# Sequence changes in an antibody Fv directed at a YHS domain-containing protein

The target is a YHS domain-containing protein from the PVC group of bacteria, and the sequence used may cover only one domain of it.

Target sequence: MKKRLLIGMMMIAATAVFAEPQTTCPVMKGNKVNPKLYVDADGYRIYVCCGGCKKTIKADPKKYIEQMKAEGVELEKAPETKGDNTSAEKE

Starting Fv: VH: DVKLQESGGGLVQPGGSLKLSCAASGFTFSSYPMSWVRQTPEKRLEWVAYINHGGTVTYYPDTVKGRFTISRDNAKNTLYLQMNSLKEDTAMYYCAREILTPQGLYVMDVWGAGTTVTVSS VL: DIQMTQSPSSLSASLGGKVTITCKASQDLMRLLAWYQHKPGKGPRLLIHYASTLQPGIPSRFSGSGSGRDYSFSISNLEPEDIATYYCLQYFNDDTFGGGTKLEIK

Predicted complex (target, then binder):
């Protein structure tokens, strides 16, 4: 019965892939994200718990992206820049 | 001693322009975000601009957005506020240093003594 | 916009006494609230951040408390140097100050 080896190879690949969606703020650790509050930076959408946290993320986006990846967070890709309205008219 | 000193205030006509400066000393200026805050004649404090340490990120309230521009020259340890299309902008203008708290948020810790801007015909 | 309601607008108290100033926010601030002292001819001085954390060098007779939308600031054992206007600041979102409280001694 050699079919066991194929299943084992599939299961090994499946167990290597799981990362967790973002649920907490990388700035105020332990706080749940607000799905309406985020920063798009370096191709990723980074959720936060408060408006002031956006300042912190934007000061060093790479730091927080690397931190979240190291913690096993599956980062959401930012949409393409079409319709980007982080313009001066809104905060 | 951490010190901030504003300059460039004065009398200006409605619709005019003025550029404020803030000279920093006693700390590594390029490591800190900075803000401008004004005090109106009614004694209300109003934040008007924020800039990160590298000068790449700025924020403004709607009241000044599009009219005011914050900038910095880290080589000269100087913060600037370019104010255009002046109208209800009479106030004492303060620059302030932003410091990162343990919660990961910024708060203004050191302020200058201010410079007065008067918009009058 | 976060609305900050600071009370009272002015008060008078005796040396050695205690005063309490309040700020109410239009929404939960997660304790991201600071207290400033402002004297004429000077820039504001940061006293307290995160609702209750004293800045280094600030005397322990200054205190802050609160959570959610409701915050308090107190000065005990009042001294003449405490004559000033006091402001709360929320930094949960774009900074918004309370209206100020002018403190006089006597």
């Amino acid at each position: 019965m050699k079919k066991r080896l194929l299943i084992g190879m599939m299961m090994i690949a499946a167990t290597a892939v799981f990362a967790e969606p973002q649920t907490t703020c990388p700035v105020m650790k332990g706080n749940k994200v607000n799905p309406k509050l985020y920063v798009d930076a370096d191709g990723y959408r980074i959720y936060v718990c408060c408006g002031g946290c956006k300042k912190t993320i934007k000061a060093d986006p790479k730091k927080y992206i690397e931190q979240m990846k190291a913690e096993g967070v599956e980062l959401e890709k930012a949409p393409e820049t079409k319709g980007d309205n982080t313009s001066a008219e809104k905060e | 001693d951490v010190k901030l000193q504003e300059s460039g205030g004065g009398l200006v006509q409605p619709g005019g322009s003025l550029k404020l400066s803030c000279a920093a000393s006693g700390f590594t200026f390029s490591s800190y975000p900075m803000s401008w805050v004004r005090q109106t004649p009614e004694k209300r404090l109003e934040w008007v601009a924020y800039i990160n340490h590298g000068g790449t990120v700025t924020y403004y309230p709607d009241t000044v957005k599009g009219r005011f521009t914050i900038s910095r020259d880290n080589a000269k340890n100087t913060l600037y506020l370019q104010m255009n299309s002046l109208k209800e902008d009479t106030a004492m203008y303060y620059c302030a240093r932003e410091i990162l708290t343990p919660q990961g948020l910024y708060v203004m810790d050191v302020w200058g003594a201010g410079t007065t801007v008067t918009v009058s015909s | 916009d976060i609305q900050m309601t600071q009370s009272p607008s002015s008060l008078s108290a005796s040396l050695g006494g205690k005063v309490t100033i309040t700020c109410k926010a239009s929404q939960d601030l997660m304790r991201l609230l600071a207290w400033y002292q402002h004297k004429p001819g000077k820039g504001p001085r940061l006293l307290i951040h995160y609702a209750s954390t004293l800045q280094p060098g600030i005397p322990s007779r200054f205190s802050g408390s609160g959570s959610g939308r409701d915050y308090s600031f107190s000065i005990s054992n009042l001294e003449p140097e405490d004559i000033a206007t006091y402001y709360c600041l929320q930094y949960f979102n774009d900074d918004t100050f309370g209206g100020g409280t002018k403190l006089e001694i006597k």

The site combines target loop residues, including Met28 and Cys50, with a helical stretch from Gly51 to Ala59. Numbering is sequential along each chain and follows no antibody scheme.

In the starting design, VH Leu105 rests against target Met28, Cys50, Gly52 and Cys53, and the backbone of VH Gly104 hydrogen-bonds to target Thr56. VH Tyr50, Val57 and Tyr59 together cover target Lys55 and Lys58. VL Leu32 meets target Met28, and VL Phe92 lies on target Cys50.

All structures, and all gains, losses and neutral effects, are computational estimates rather than measurements. Each trial is compared with the parent sequence, meaning the best design up to that point.

## 1. VH Y50L

Computationally, the Fv carrying VH Y50L binds comparably to the parent sequence, which is retained. In CDR-H2, leucine lies against target Lys55 as tyrosine does, although VH Tyr59 loses its contact with that lysine. An aliphatic side chain appears to serve about as well as a ring here.

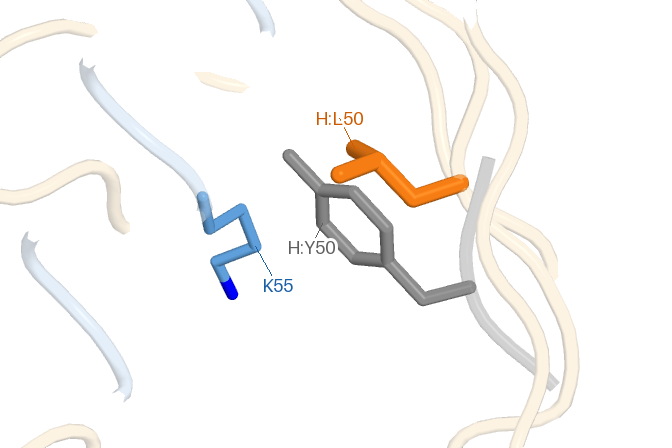
VH Y50L beside target Lys55, with the old side chain in gray, the new one in orange and the target in blue. Dashes in these pictures mark polar contacts in a single prediction; the discussion ignores those that don't recur across predictions.

## 2. VH Y106D

With VH Y106D, predicted binding drops sharply, and the change is discarded. VH Tyr106 in CDR-H3 only grazes target Thr56 and Ala59, yet the aspartate variant cannot be placed reliably on the target. Such light contacts do not explain the loss. The ring may support the loop's shape, or a charge may be poorly tolerated here.

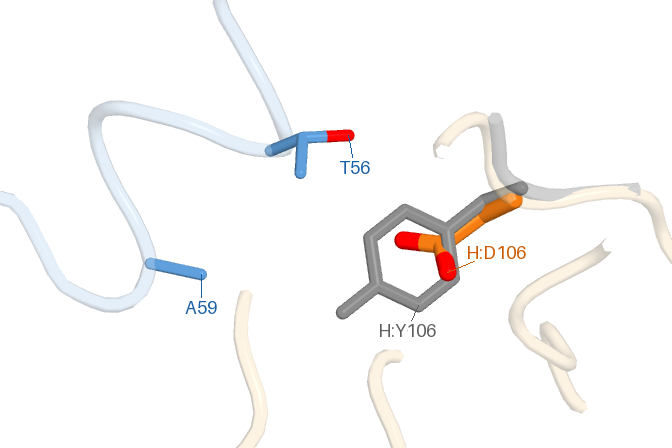
VH Y106D, superimposed on the parent's pose, with target Thr56 and Ala59.

## 3. VL F92W

In the VL F92W mutant, computed binding is enhanced. This CDR-L3 residue keeps its contact with target Cys50 and its main-chain hydrogen bonds to target Gly51 and Gly52, while the larger indole also reaches target Leu37. Nearby, VL Met30 gains contact with target Cys49, and VL Leu32 with target Cys50. Fuller coverage of this nonpolar patch probably accounts for the gain, and the variant becomes the parent sequence.

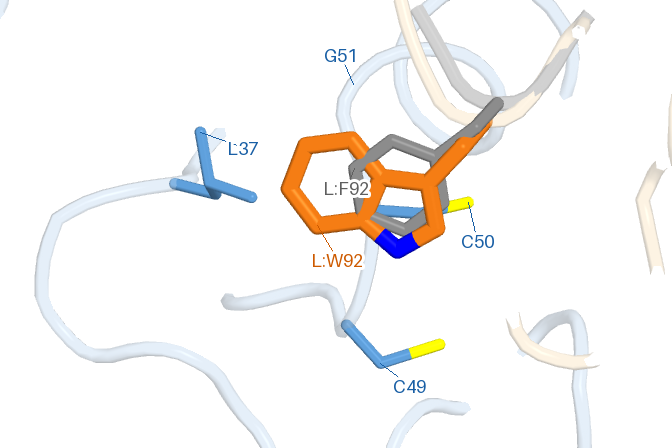
VL F92W with target Leu37, Cys49, Cys50 and Gly51.

## 4. VH G104L and VL Y50R

Should VH G104L and VL Y50R be adopted, the target is expected to be held far more weakly. VH Leu104 in CDR-H3 keeps the backbone bond to target Thr56 and reaches target Val27, while VL position 50 in CDR-L2 has no lasting contact before or after.

The Fv shifts, bringing VH Asn52 and His53 to target Ala59 but separating VH Leu105 and VL Met30 from target Met28, and VH Tyr59 from target Lys55. The lost packing may outweigh the new contacts. Neither change can be blamed alone, and neither is kept.

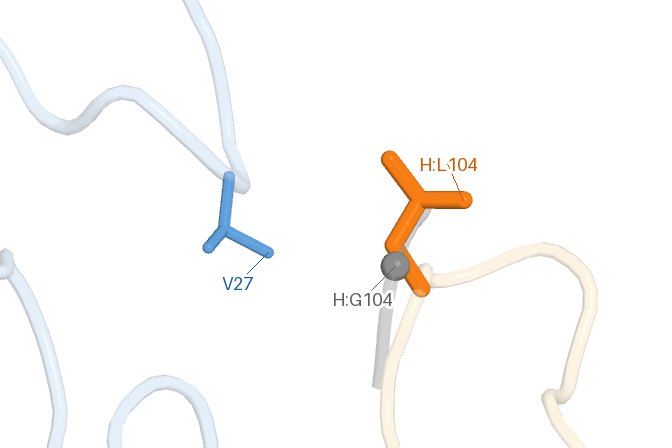
VH G104L with target Val27.

## 5. VH P33Q

The predicted effect of VH P33Q is stronger binding, and the change joins the parent sequence. Proline at this CDR-H1 position makes no persistent contact, whereas glutamine brushes target Ala59. VH His53 gains a hydrogen bond to the backbone of that alanine, and VH Tyr106 settles onto target Thr56. The benefit therefore seems largely indirect, perhaps through adjustment of the neighboring loops.

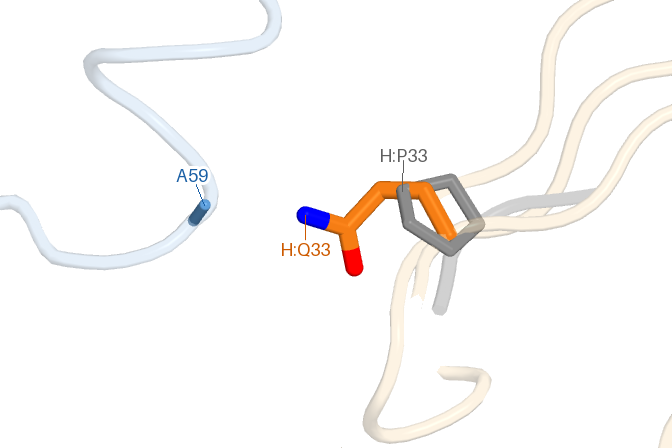
VH P33Q with target Ala59.

## 6. VH L105M

The VH L105M variant, built from the parent sequence, is modelled as much the weaker binder and is set aside. At this CDR-H3 position, methionine meets target Met28, Cys50, Gly52 and Cys53 just as leucine does. However, VL Leu32 loses target Cys50 and VL Trp92 loses target Leu37, suggesting that the longer, unbranched chain disturbs the adjacent VL packing.

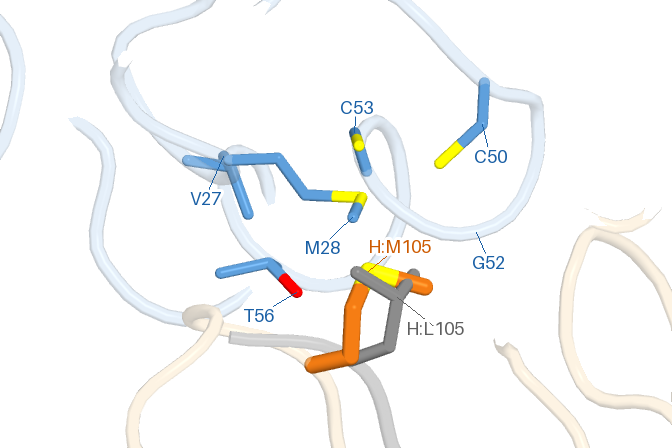
VH L105M with target Met28, Cys50, Gly52 and Cys53.

## 7. VH L105I and VL L32Y

In the calculations, the Fv carrying VH L105I and VL L32Y compares very unfavorably with the parent sequence, which stands. The original leucines, in CDR-H3 and CDR-L1, both contact target Met28 and Cys50, but the variant has no dependable binding geometry. Altered branching, a bulky polar ring or both may spoil the fit to this shared patch.

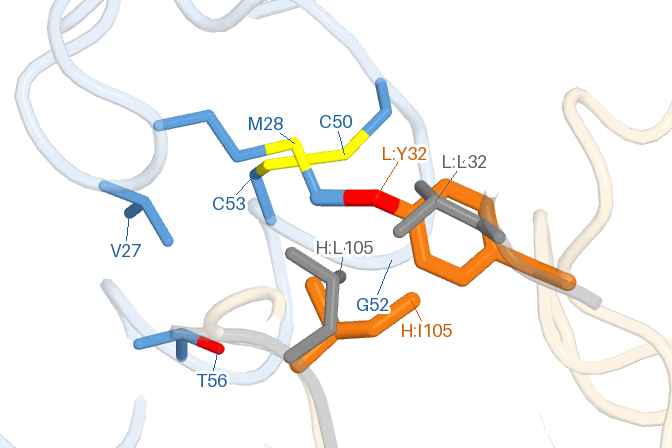
VH L105I and VL L32Y with target Met28, Cys50, Gly52 and Cys53.

## 8. VL N93E

Given VL N93E, modelled binding falls, so asparagine stays. VL Asn93 in CDR-L3 sits against target Gly51, whereas glutamate only skims target Gly51 and Gly52. Glycines leave the helix backbone exposed, and a short, neutral side chain may fit against it better than a longer, charged one.

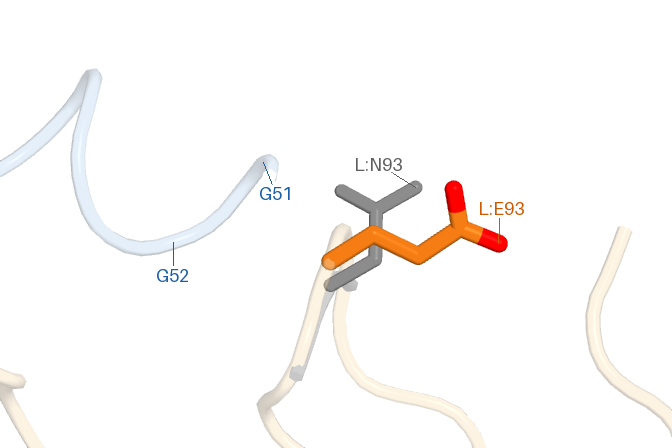
VL N93E with target Gly51 and Gly52.

## 9. VH G104M and VH Y106G

For the mutant combining VH G104M and Y106G, predicted binding is greatly diminished, and both changes are dropped. In the parent, VH Gly104 and Tyr106 both engage target Thr56, through a backbone hydrogen bond and side-chain packing respectively. The variant's placement is uncertain. Moving the flexible glycine and removing the ring could reshape CDR-H3, but the two effects are not separated.

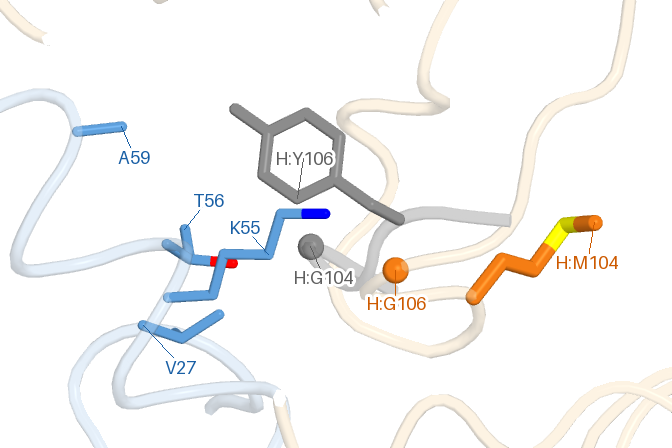
VH G104M and Y106G with target Val27, Lys55, Thr56 and Ala59.

## 10. VL W92Y

If VL W92Y is adopted, the computed hold on the target becomes far weaker. Tyrosine preserves the contact with target Cys50 and the main-chain bonds but does not reach target Leu37. VH His53 also loses its bond to target Ala59, and VL Asn93 its packing against target Gly51. The smaller, hydroxyl-bearing ring seems a poor substitute for the indole, which is retained.

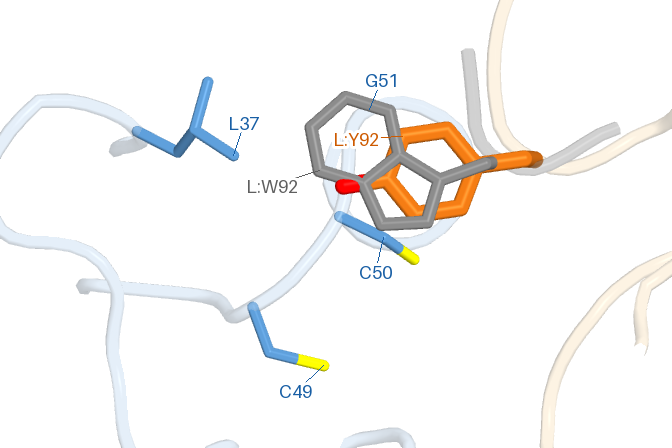
VL W92Y with target Leu37, Cys49, Cys50 and Gly51.

## 11. VH Y59D and VH L105W

The expected effect of VH Y59D with VH L105W is weaker binding, and the parent sequence is unchanged. In CDR-H2, VH Tyr59 lies along target Lys55 and Lys58 and hydrogen-bonds to the latter, whereas aspartate offers only a salt bridge to Lys58. VH Trp105 contacts the same residues as leucine.

The Fv repositions, so that VH Tyr50 and Asn52 engage target Lys58 and VH Gln33 presses on target Ala59. Meanwhile VH Tyr50 leaves target Lys55, VH Gly104 loses its bond to target Thr56, and VL Met30 leaves target Met28. Either change could drive this apparently costly exchange.

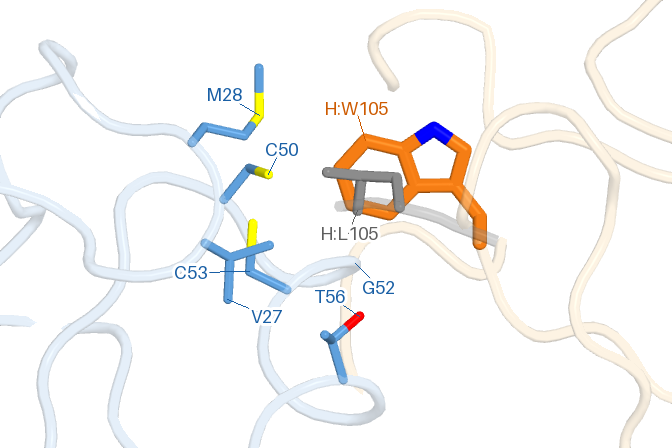
VH L105W with target Met28, Cys50, Gly52 and Cys53.

## 12. VH L105S

Derived from the parent sequence, the VH L105S variant is predicted to be a far weaker binder and is not kept. No well-defined complex emerges. Serine is probably too small and polar to replace leucine against the sulfur-containing side chains of target Met28, Cys50 and Cys53.

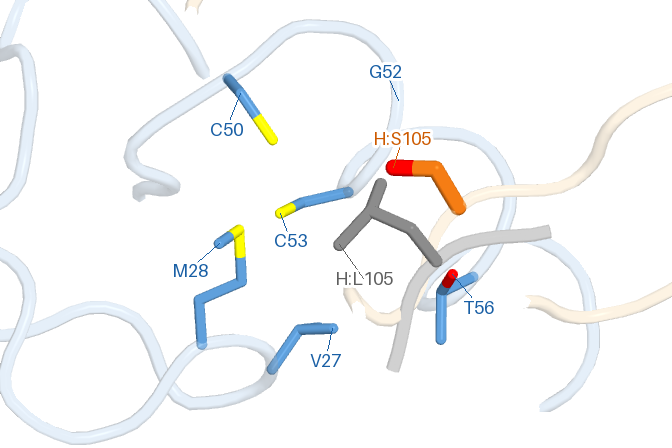
VH L105S with target Met28, Cys50, Gly52 and Cys53.

## 13. VH L105N

Computationally, the Fv carrying VH L105N binds much less well than the parent sequence, so leucine remains. Asparagine keeps contact with target Met28 but loses Cys50, Gly52 and Cys53. A new salt bridge from VH Glu98 to target Lys55 does not compensate. Since asparagine resembles leucine in shape, its polarity is the likely difficulty.

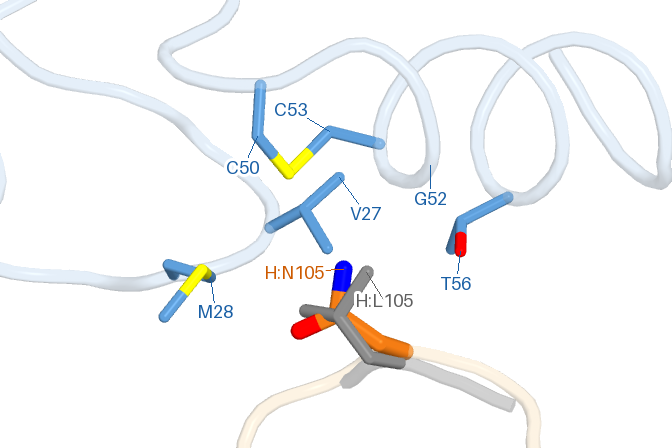
VH L105N with target Met28, Cys50, Gly52 and Cys53.

## 14. VH Y59F

With VH Y59F, computed binding declines, and the change is discarded. Phenylalanine still lies along target Lys55 and Lys58 but forms no hydrogen bond to Lys58. VH His53 also loses its bond to target Ala59, and VH Leu105 its contact with target Cys50. When a ring occupies this position, its hydroxyl may help to align the interface.

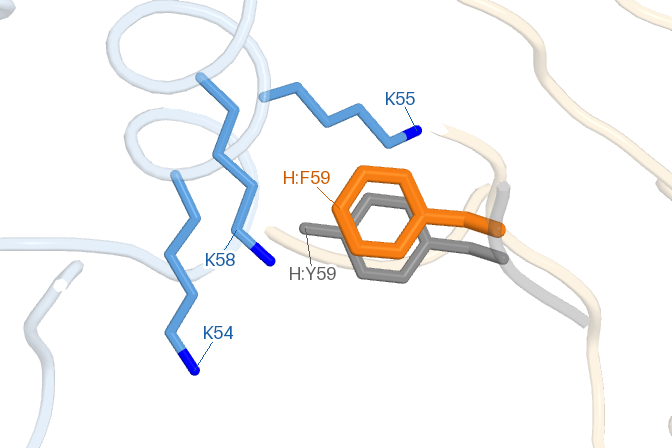
VH Y59F with target Lys54, Lys55 and Lys58.

## 15. VL W92F

In the VL W92F mutant, which restores the starting residue, modelled binding is severely reduced. The main-chain bonds and the contact with target Cys50 persist, but target Leu37 is again out of reach. VL Met30 also loses target Met28, and VL Asn93 loses target Gly51. Together with trials 3 and 10, this points to the value of the larger ring, and tryptophan is kept.

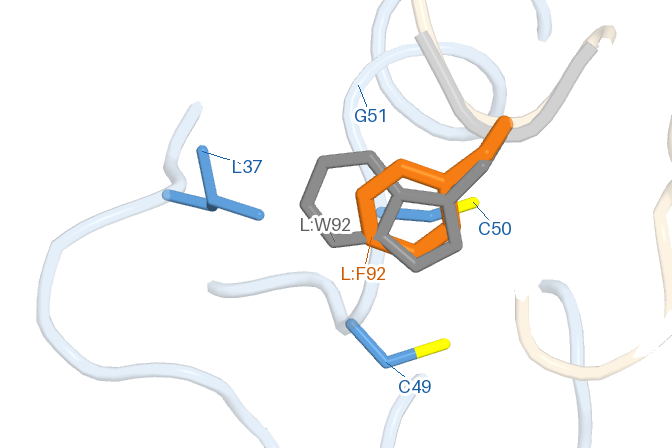
VL W92F with target Leu37, Cys49, Cys50 and Gly51.

## 16. VH N52L and VH Y59Q

Should VH N52L and Y59Q be adopted, the target is predicted to be held more tightly. Within CDR-H2, VH Asn52 has only marginal contact with target Lys58, whereas leucine fits against target Lys55, Lys58 and Ala59. VH Gln59 gives up tyrosine's contacts with both lysines. In addition, VH Glu98 forms a salt bridge with target Lys55, and VH Tyr106 closes on target Ala59.

Nonpolar packing from VH position 52 plausibly makes up for the lost tyrosine, although neither change is tested alone. Both are carried forward.

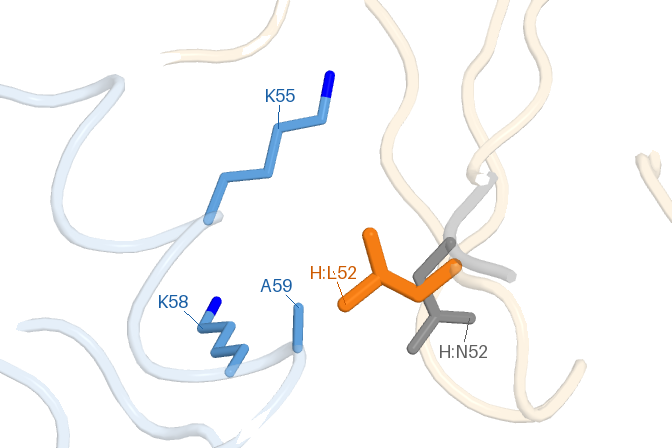
VH N52L with target Lys55, Lys58 and Ala59.

## Final design

The best design is the trial 16 variant, carrying VH P33Q, N52L and Y59Q with VL F92W. Its predicted binding is far better than that of the starting Fv, and its interface is modelled with confidence.

Final Fv: VH: DVKLQESGGGLVQPGGSLKLSCAASGFTFSSYQMSWVRQTPEKRLEWVAYILHGGTVTQYPDTVKGRFTISRDNAKNTLYLQMNSLKEDTAMYYCAREILTPQGLYVMDVWGAGTTVTVSS VL: DIQMTQSPSSLSASLGGKVTITCKASQDLMRLLAWYQHKPGKGPRLLIHYASTLQPGIPSRFSGSGSGRDYSFSISNLEPEDIATYYCLQYWNDDTFGGGTKLEIK

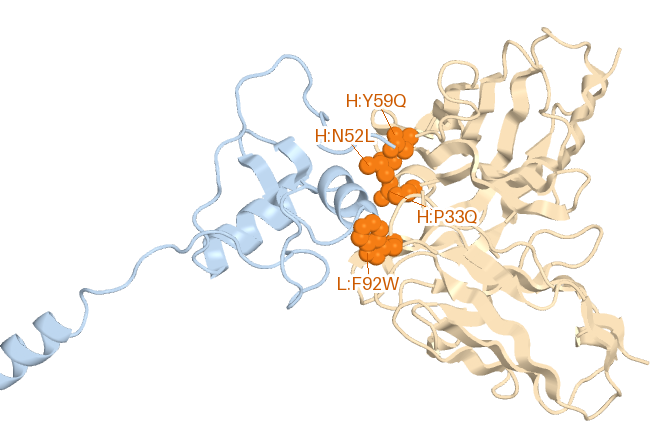
The final complex, with the target in pale blue, the Fv in pale orange and the side chains that differ from the start as orange spheres.

## What the target wants from a binder

Over the nonpolar patch around target Met28 and Cys50, the predictions favor closely fitted hydrophobic side chains. Leucine is preferred at VH 105, supported by VL Met30 and Leu32. Tryptophan is preferred at VL 92, where it reaches target Leu37 while its backbone bonds to target Gly51 and Gly52. Beside it, VL 93 does better with asparagine than glutamate.

Along the target helix, they favor packing against Lys55, Lys58 and Ala59, supplied by VH Tyr50, Leu52, Val57 and Tyr106, with leucine tolerated at VH 50. VH Glu98 pairs with the charge of target Lys55, while VH His53 and Gly104 hydrogen-bond to target Ala59 and Thr56 respectively. Glutamine is favored over proline at VH 33, and VH Leu52 and Gln59 are supported only as a pair.

The predictions argue against polar residues or even methionine at VH 105, smaller rings at VL 92, aspartate at VH 106 and phenylalanine in place of tyrosine at VH 59. Paired changes that enlarge VH Gly104 or VL Leu32 also fare poorly, though the individual contributions remain unresolved.